# Side-chain swaps in a minibinder for an immunity protein 63 domain

The target is an immunity protein 63 domain-containing protein from Weeksellaceae, and the sequence here may be a single domain of it. Its site consists mostly of strands, bordered by loops and helices, and mixes hydrophobic and charged side chains.

Target sequence: MNKVFFDYKLDLIEIKKENQLDFTELDIHKLKNMLNGRIYVFFEYDNPKKRNFMLLDTGIIDYLIQFNNVLTYIDKGNSETFTVSRDYYSNSLDYFYSKENDSLKISEVNSALYTIICNYKDFKKNYEKFRKKVLNELVVFYPQLKENNAFKEHFSNFL

Starting minibinder, 64 residues: MRKKRIAFLSLDGDKVIFRSGDITESAENPTLKSSAEIIRRILEEYGEDAVRKFLELLERHAES

Here is the predicted structure of the unmutated complex.
Amino acid sequence: MNKVFFDYKLDLIEIKKENQLDFTELDIHKLKNMLNGRIYVFFEYDNPKKRNFMLLDTGIIDYLIQFNNVLTYIDKGNSETFTVSRDYYSNSLDYFYSKENDSLKISEVNSALYTIICNYKDFKKNYEKFRKKVLNELVVFYPQLKENNAFKEHFSNFL
Amino acid sequence: MRKKRIAFLSLDGDKVIFRSGDITESAENPTLKSSAEIIRRILEEYGEDAVRKFLELLERHAES
Repeated sequence: MNKVFFDYKLDLIEIKKENQLDFTELDIHKLKNMLNGRIYVFFEYDNPKKRNFMLLDTGIIDYLIQFNNVLTYIDKGNSETFTVSRDYYSNSLDYFYSKENDSLKISEVNSALYTIICNYKDFKKNYEKFRKKVLNELVVFYPQLKENNAFKEHFSNFL
Repeated sequence: MRKKRIAFLSLDGDKVIFRSGDITESAENPTLKSSAEIIRRILEEYGEDAVRKFLELLERHAES
């Protein structure tokens, strides 16, 4: 049985400067560039000698939007590669869904040497639990997010 | 100054591979000694919290 675990951490040093800002009026571009930190993804497999770990340095809101886009693309029935592009293509990831095995393949855009494969249903289920937890924690720490129109547009359905 | 980096760590049988950008480090039969260069590189590039996550992964691998 394949299992996928998500965790995150905010960069509290950088966030201290952001705590002086009024989050209420920020547009989506500014929100994506704030609340920076890390997302950690662990992949376990039926083979107990196989484990993968992915670390994403990112704005937390930014990559939640990116994961939501990946899920939406796949759930609409698309079977082409979905690329999450970053500031450099070396930091970009390809997400590829294979219907035959219900599998998700995650790989570096410019390197086929490193590939993570997991069960898509497990990835989605565990991401959705993680997303709900993170969004609720962020709203507790930054109540102004509840009044931000861009945040509500992207996330109100997942609280 | 926000970098949007990605790092990977793979354990498969007796081999561990760390990748980040153009950096690739590997070790066989991973122990703390045999993985020392990987741990040092993770610490330099990503800090203590990333090392802790790597050690958690190693502990789960050793238990299997």

All the structures and outcomes we discuss come from computer prediction, and none from experiment.

The binder's first strand pairs with the target's backbone from R51 to D57, while its second helix lies near the target's Y40 and F42. Each round makes swaps in the parent sequence, our best design up to that point, and is judged against it.

## Round 1: D12V and A50R

With D12V and A50R, predicted binding is sharply reduced. Binder D12, on the first strand, only grazes target K49 and K50, and A50, on the second helix, grazes target R38 and L55. An arginine there might repel R38, but the variant has no reliable pose to check. We keep the parent sequence.

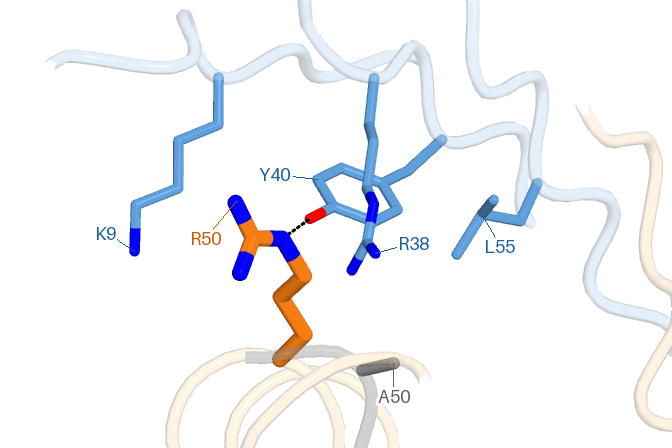
A50R near target K9, R38, Y40 and L55, with the old side chain gray, the new one orange and target residues blue. Only one of the repeated predictions is pictured each time, with dashes for its possible hydrogen bonds; the text goes by what most predictions agree on, which may be fewer bonds.

## Round 2: K4R, A7D and L11M

Together, K4R, A7D and L11M are computed to be very unfavorable. In the parent, loop residue K4 forms a salt bridge with target D62, while A7 and L11 pair with the backbones of target L55 and R51. The variant cannot be placed confidently, so blame is hard to assign.

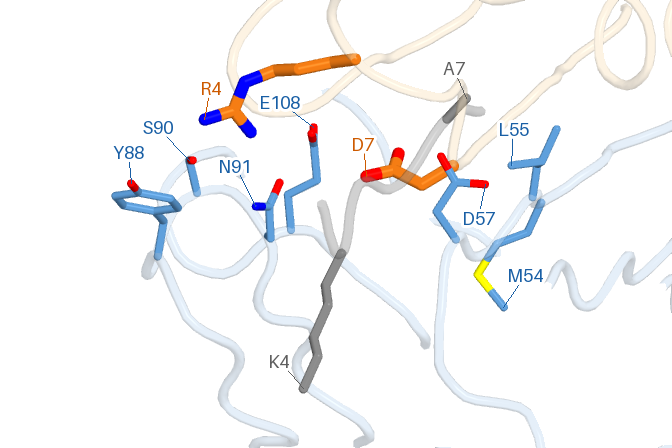
K4R and A7D laid onto the earlier pose, near target M54, L55, D57 and N91.

## Round 3: S10N and A50N

We expect S10N with A50N to hurt badly. On the binder's strand, S10 hydrogen-bonds to target N52 and rests on Y114; asparagine merely brushes them. Binder N50 gains a hydrogen bond to target Y40, but binder Y46 lets go of target R38. These losses may outweigh the gain.

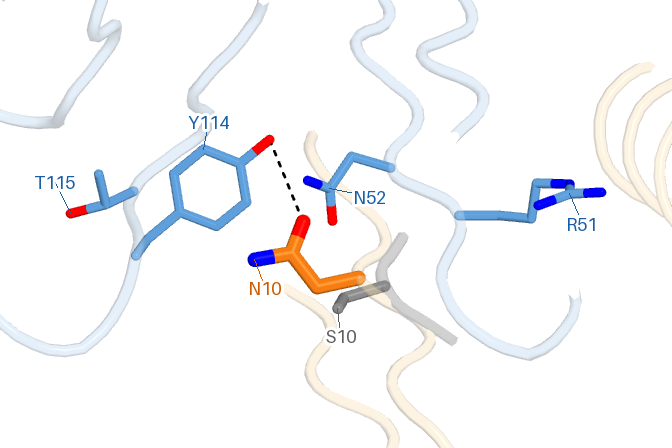
S10N beside target R51, N52, Y114 and T115.

## Round 4: A7E, F8I and L9I

Predicted binding falls steeply with A7E, F8I and L9I. Backbone pairing survives at binder positions 7 and 9. But where F8 reaches target M54, L93, E108, Y114 and I116, isoleucine reaches only the last two. The smaller side chain probably underfills this largely hydrophobic patch.

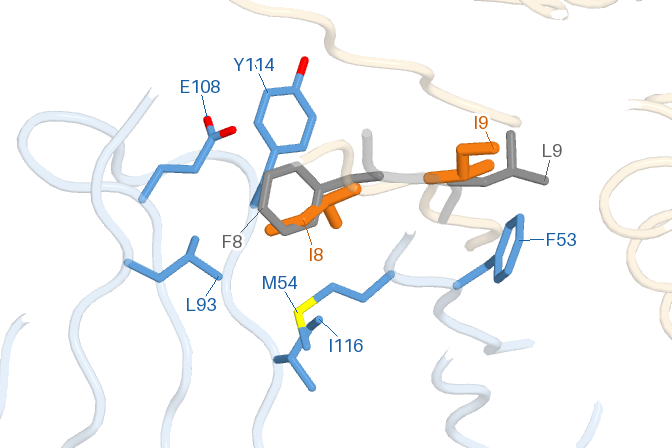
F8I and L9I among target F53, M54, L93, E108, Y114 and I116.

## Round 5: R2K, A7R and L57M

R2K, A7R and L57M prove strongly unfavorable in the prediction. Originally, binder R2 lies against target N36 and helix residue L57 against target R51. No dependable pose remains to explain the result, though this is another setback involving a larger residue at binder position 7.

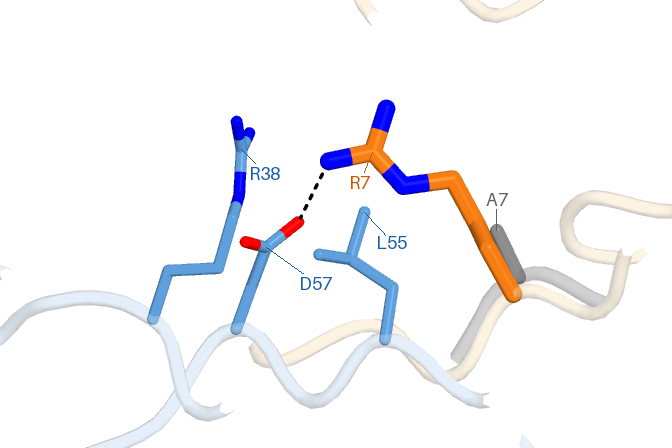
A7R near target R38, L55 and D57.

## Round 6: R5A, D12P and D49S

Combining R5A, D12P and D49S greatly reduces predicted binding. The parent's R5 forms a salt bridge with target D57, and its D49 with target R38. Neither replacement can do that, and proline may distort the strand's end. With the pose uncertain, these remain guesses.

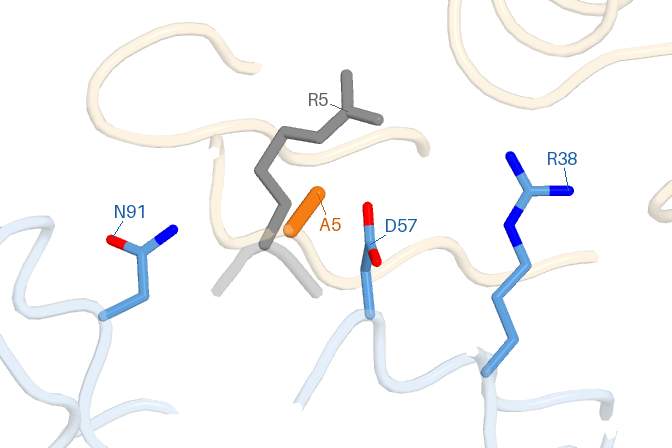
R5A near target R38, D57 and N91.

## Round 7: D49E and K53Q

D49E and K53Q, both on the second helix, are expected to hurt considerably. Binder E49 rests against target K9, giving up aspartate's bonds to target R38 and Y40. Binder Q53 keeps target Y40 but loses lysine's salt bridge to D7 and its packing against F42 and F53. The helix seems less well seated.

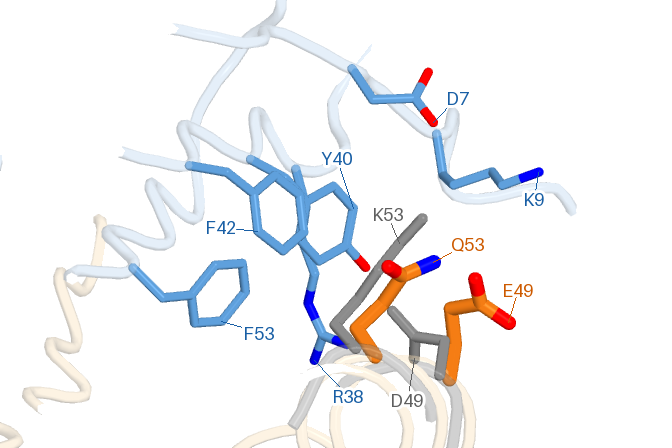
K53Q and D49E facing target D7, K9, R38, Y40, F42 and F53.

## Round 8: A7V, F8N and D12I

A large drop in predicted binding follows A7V, F8N and D12I. Binder I12 picks up target K50, but N8 retains only target Y114 from phenylalanine's patch. Binder positions 5 and 7 also lose their backbone bonds to target D57 and L55, suggesting that the strand is peeling away.

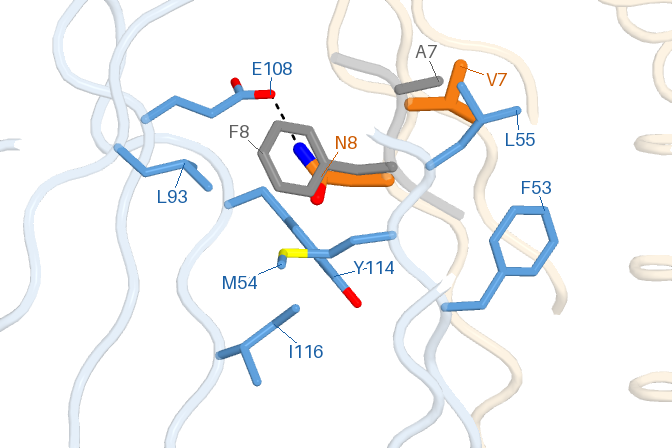
F8N and A7V near target M54, L55, L93, Y114 and I116.

## Round 9: K4D and D49R

The charge reversals K4D and D49R are computed to be unfavorable. Binder D4 forms a salt bridge with target R86 but now faces the like charge of D62. Binder R49 trades target R38 for D7, which binder K53 releases. The new pairings apparently fail to repay the old, and we still have our starting parent.

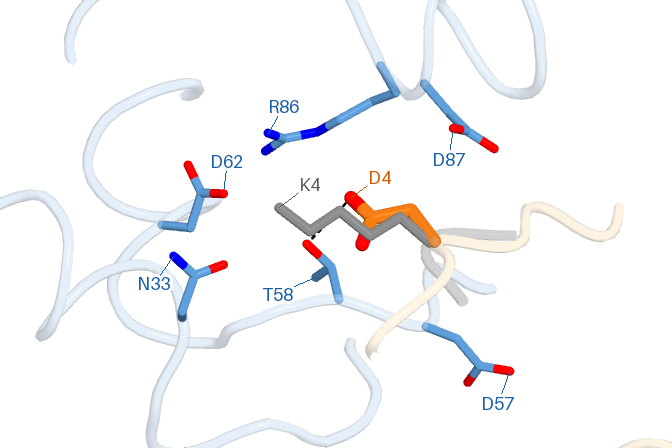
K4D among target T58, D62 and R86.

## Round 10: I6V, S10K and D49S

With I6V, S10K and D49S, predicted binding is much reduced. Binder V6 keeps target L56 and L93 but no longer packs against N91. Binder K10 loses serine's hydrogen bond to target N52, and S49 hydrogen-bonds to target R38 without the charge pairing. Several modest losses may be adding up.

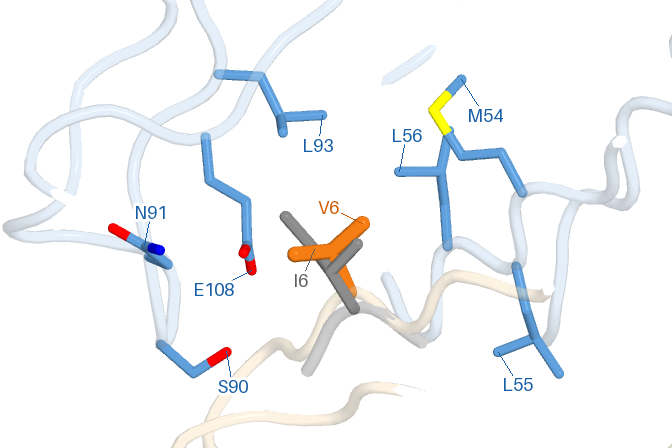
I6V near target L56, S90, N91 and L93.

## Round 11: K4R and L57M

Predicted binding is improved by K4R and L57M. Binder R4 keeps the salt bridge to target D62 and adds hydrogen bonds to N33 and the K32 backbone, as arginine's broad tip allows. Flexible M57 extends the helix's packing from target R51 to F53.

Both swaps enter the parent sequence, with shared credit. Each appeared earlier beside a swap at binder A7, which casts more suspicion on that position.

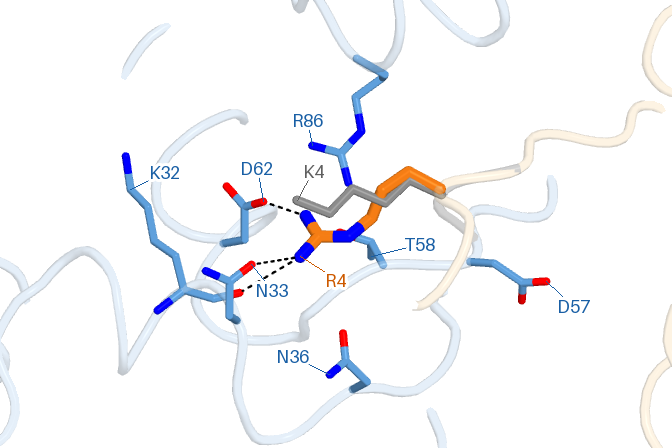
K4R among target K32, N33, T58, D62 and R86.

## Round 12: R4Q, D12E and A50F

R4Q, D12E and A50F leave predicted binding essentially unchanged. Binder Q4 replaces the salt bridge with hydrogen bonds to target D62 and R86. Binder E12 now engages target K49 and K50, and F50 packs against target F53 and L55. Gains and losses may cancel, and the parent stays.

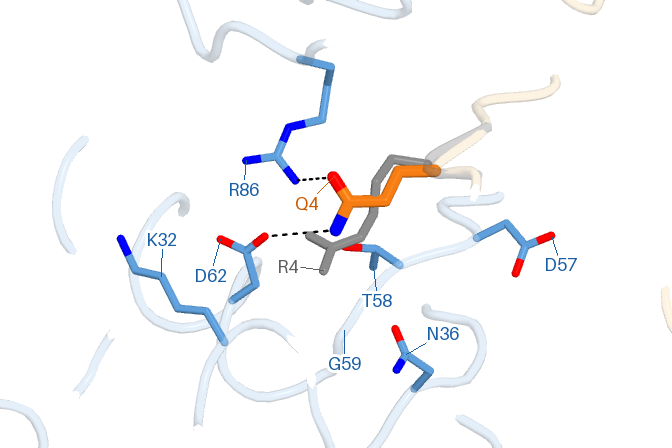
R4Q near target K32, N36, D62 and R86.

## Round 13: A7W, R19S and D49Q

The set A7W, R19S and D49Q is expected to hurt severely. Binder W7 keeps its backbone pairing and packs against target L55. However, S19, on the second strand, loses arginine's salt bridge to target E108, and Q49 leaves target K9 and Y40. Binder R5 also loses its salt bridge to target D57, so the damage looks widespread.

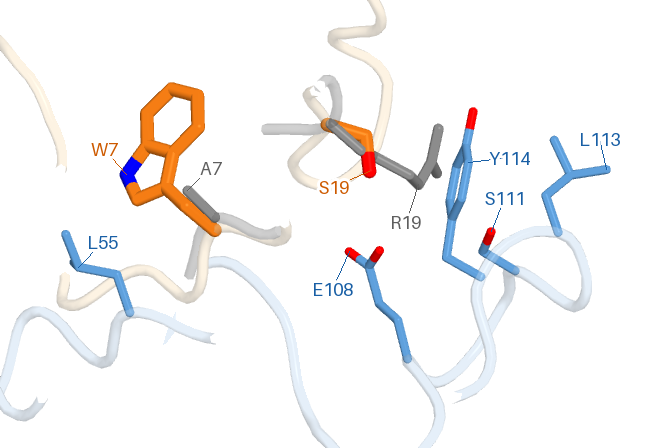
A7W and R19S near target L55, E108, L113 and Y114.

## Round 14: R4Y and R19S

Swapping in R4Y and R19S reduces predicted binding. Binder Y4 hydrogen-bonds to target D62 but drops arginine's bonds to K32, N33 and N91. Binder S19 bonds to target Y114 instead of E108. Two acidic target residues lose these charged partners, a plausible cost, and we keep the parent.

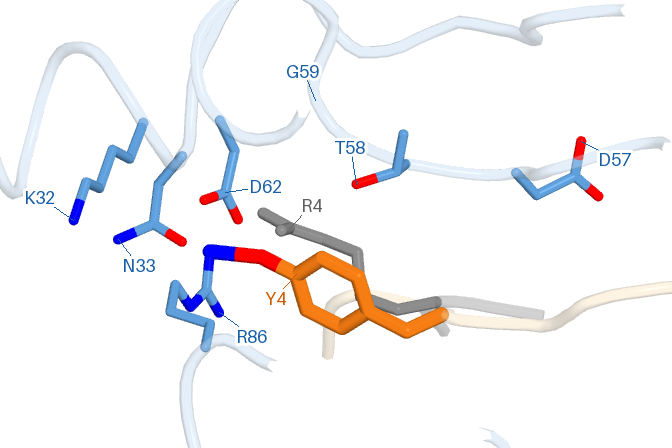
R4Y among target K32, N33, T58 and D62.

## Round 15: L11V, L32P and K53Y

L11V, L32P and K53Y are computed to be favorable. Binder V11 preserves backbone pairing with target R51, and position 32, in the first helix, makes no lasting contact before or after. Binder Y53 gives up target D7 and F42 but keeps Y40 and F53. A ring may suit those aromatic neighbors, although the contacts do not clearly explain the gain. All three swaps join the parent sequence.

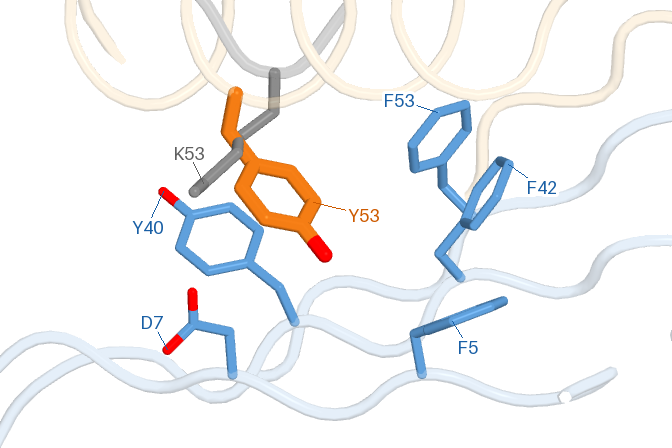
K53Y facing target F5, D7, Y40, F42 and F53.

## Round 16: S10T, A50L and Y53M

The prediction is unfavorable for S10T, A50L and Y53M. Binder T10 keeps the hydrogen bond to target N52, and L50 gains packing against target F53 and L55. But binder M53 shifts from target Y40 to F42, and binder F54 loses Y40 too. Reduced coverage of that ring may matter.

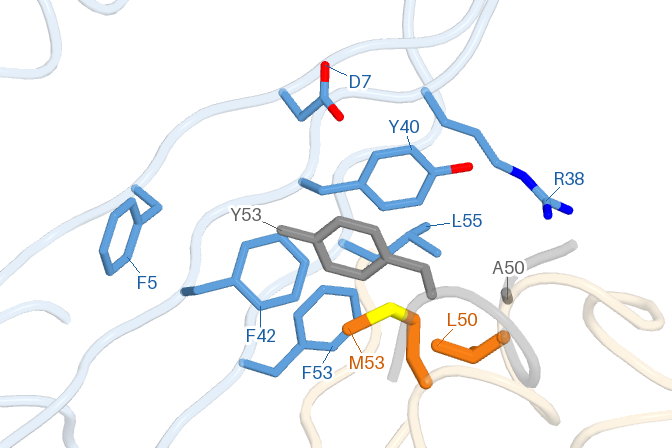
Y53M and A50L near target Y40, F42, F53 and L55.

## Round 17: R4H, V11G and A62L

R4H, V11G and A62L reduce predicted binding drastically. In the parent, R4 bridges to target D62, V11 pairs with target R51, and A62 skims target P48. Histidine is shorter than arginine and mostly neutral, and glycine may loosen the strand, but no trustworthy pose tests either idea.

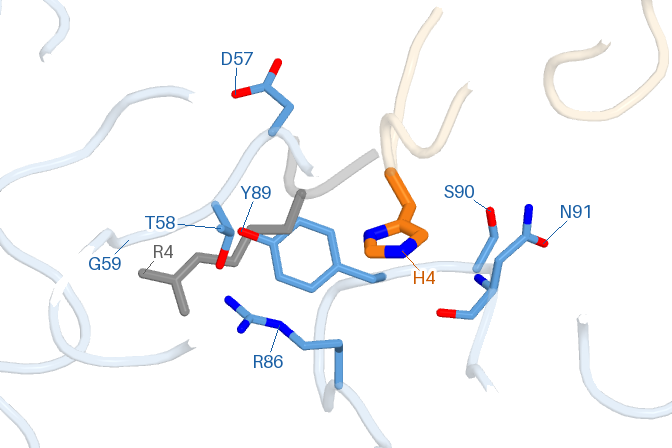
R4H near target D57, T58, R86 and N91.

## Round 18: L9A and S64A

We expect L9A and S64A to hurt substantially. Binder A9 still pairs with and touches target F53, while terminal A64 settles against target P48. Binder R4 shifts toward target Y88, Y89 and S90. The contacts explain little here, though losing leucine's bulk could weaken packing. The parent stands.

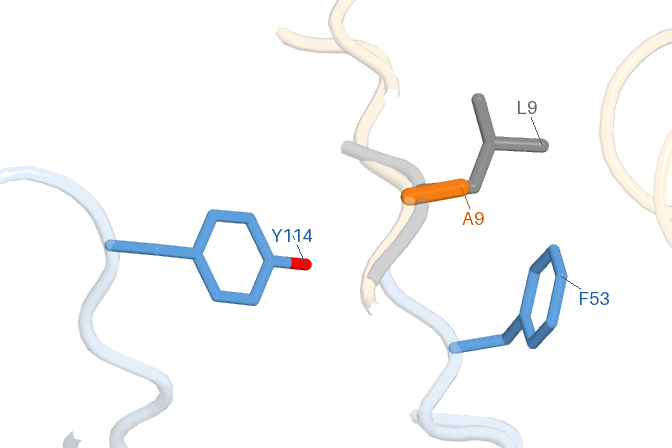
L9A beside target F53 and Y114.

## What this target wants

The best design comes from round 15. It carries K4R, L11V, L32P, K53Y and L57M, and its predicted binding is far better than the start's, with a confidently modelled interface.

Final sequence: MRKRRIAFLSVDGDKVIFRSGDITESAENPTPKSSAEIIRRILEEYGEDAVRYFLEMLERHAES

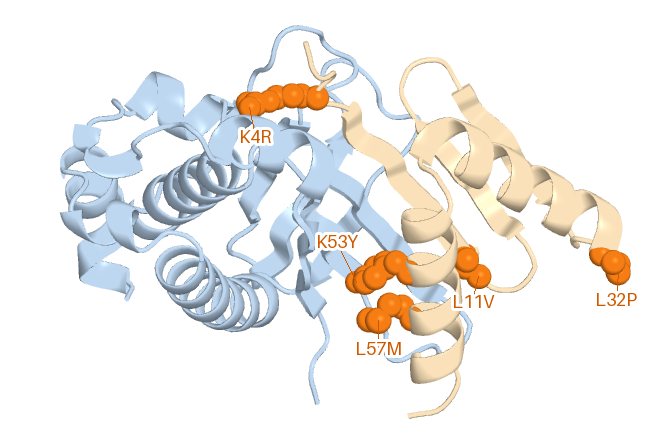
The final complex, with the target pale blue, the binder pale orange and the changed side chains as orange spheres.

Because the swaps come in groups, advice on single positions is inference. The predictions favor, above all, an intact binder strand paired with target R51 through D57. Along it, they favor I6 against target L56 and L93, a small A7, an aromatic F8 filling the patch around target M54 and Y114, a bulky L9, and a small polar S10 beside target N52.

Around that strand, they favor binder arginines at 4, 5 and 19, facing target D62, D57 and E108, although glutamine at 4 is tolerated in one combination. On the second helix, they favor an acidic D49 near target K9 and R38, with aromatic or hydrophobic Y53, F54 and M57 covering target Y40, F42 and F53.

The swaps to avoid, by these predictions, are those that enlarge binder position 7, shrink 8 or 9, replace D49 or R19, or put glycine or proline into the pairing strand.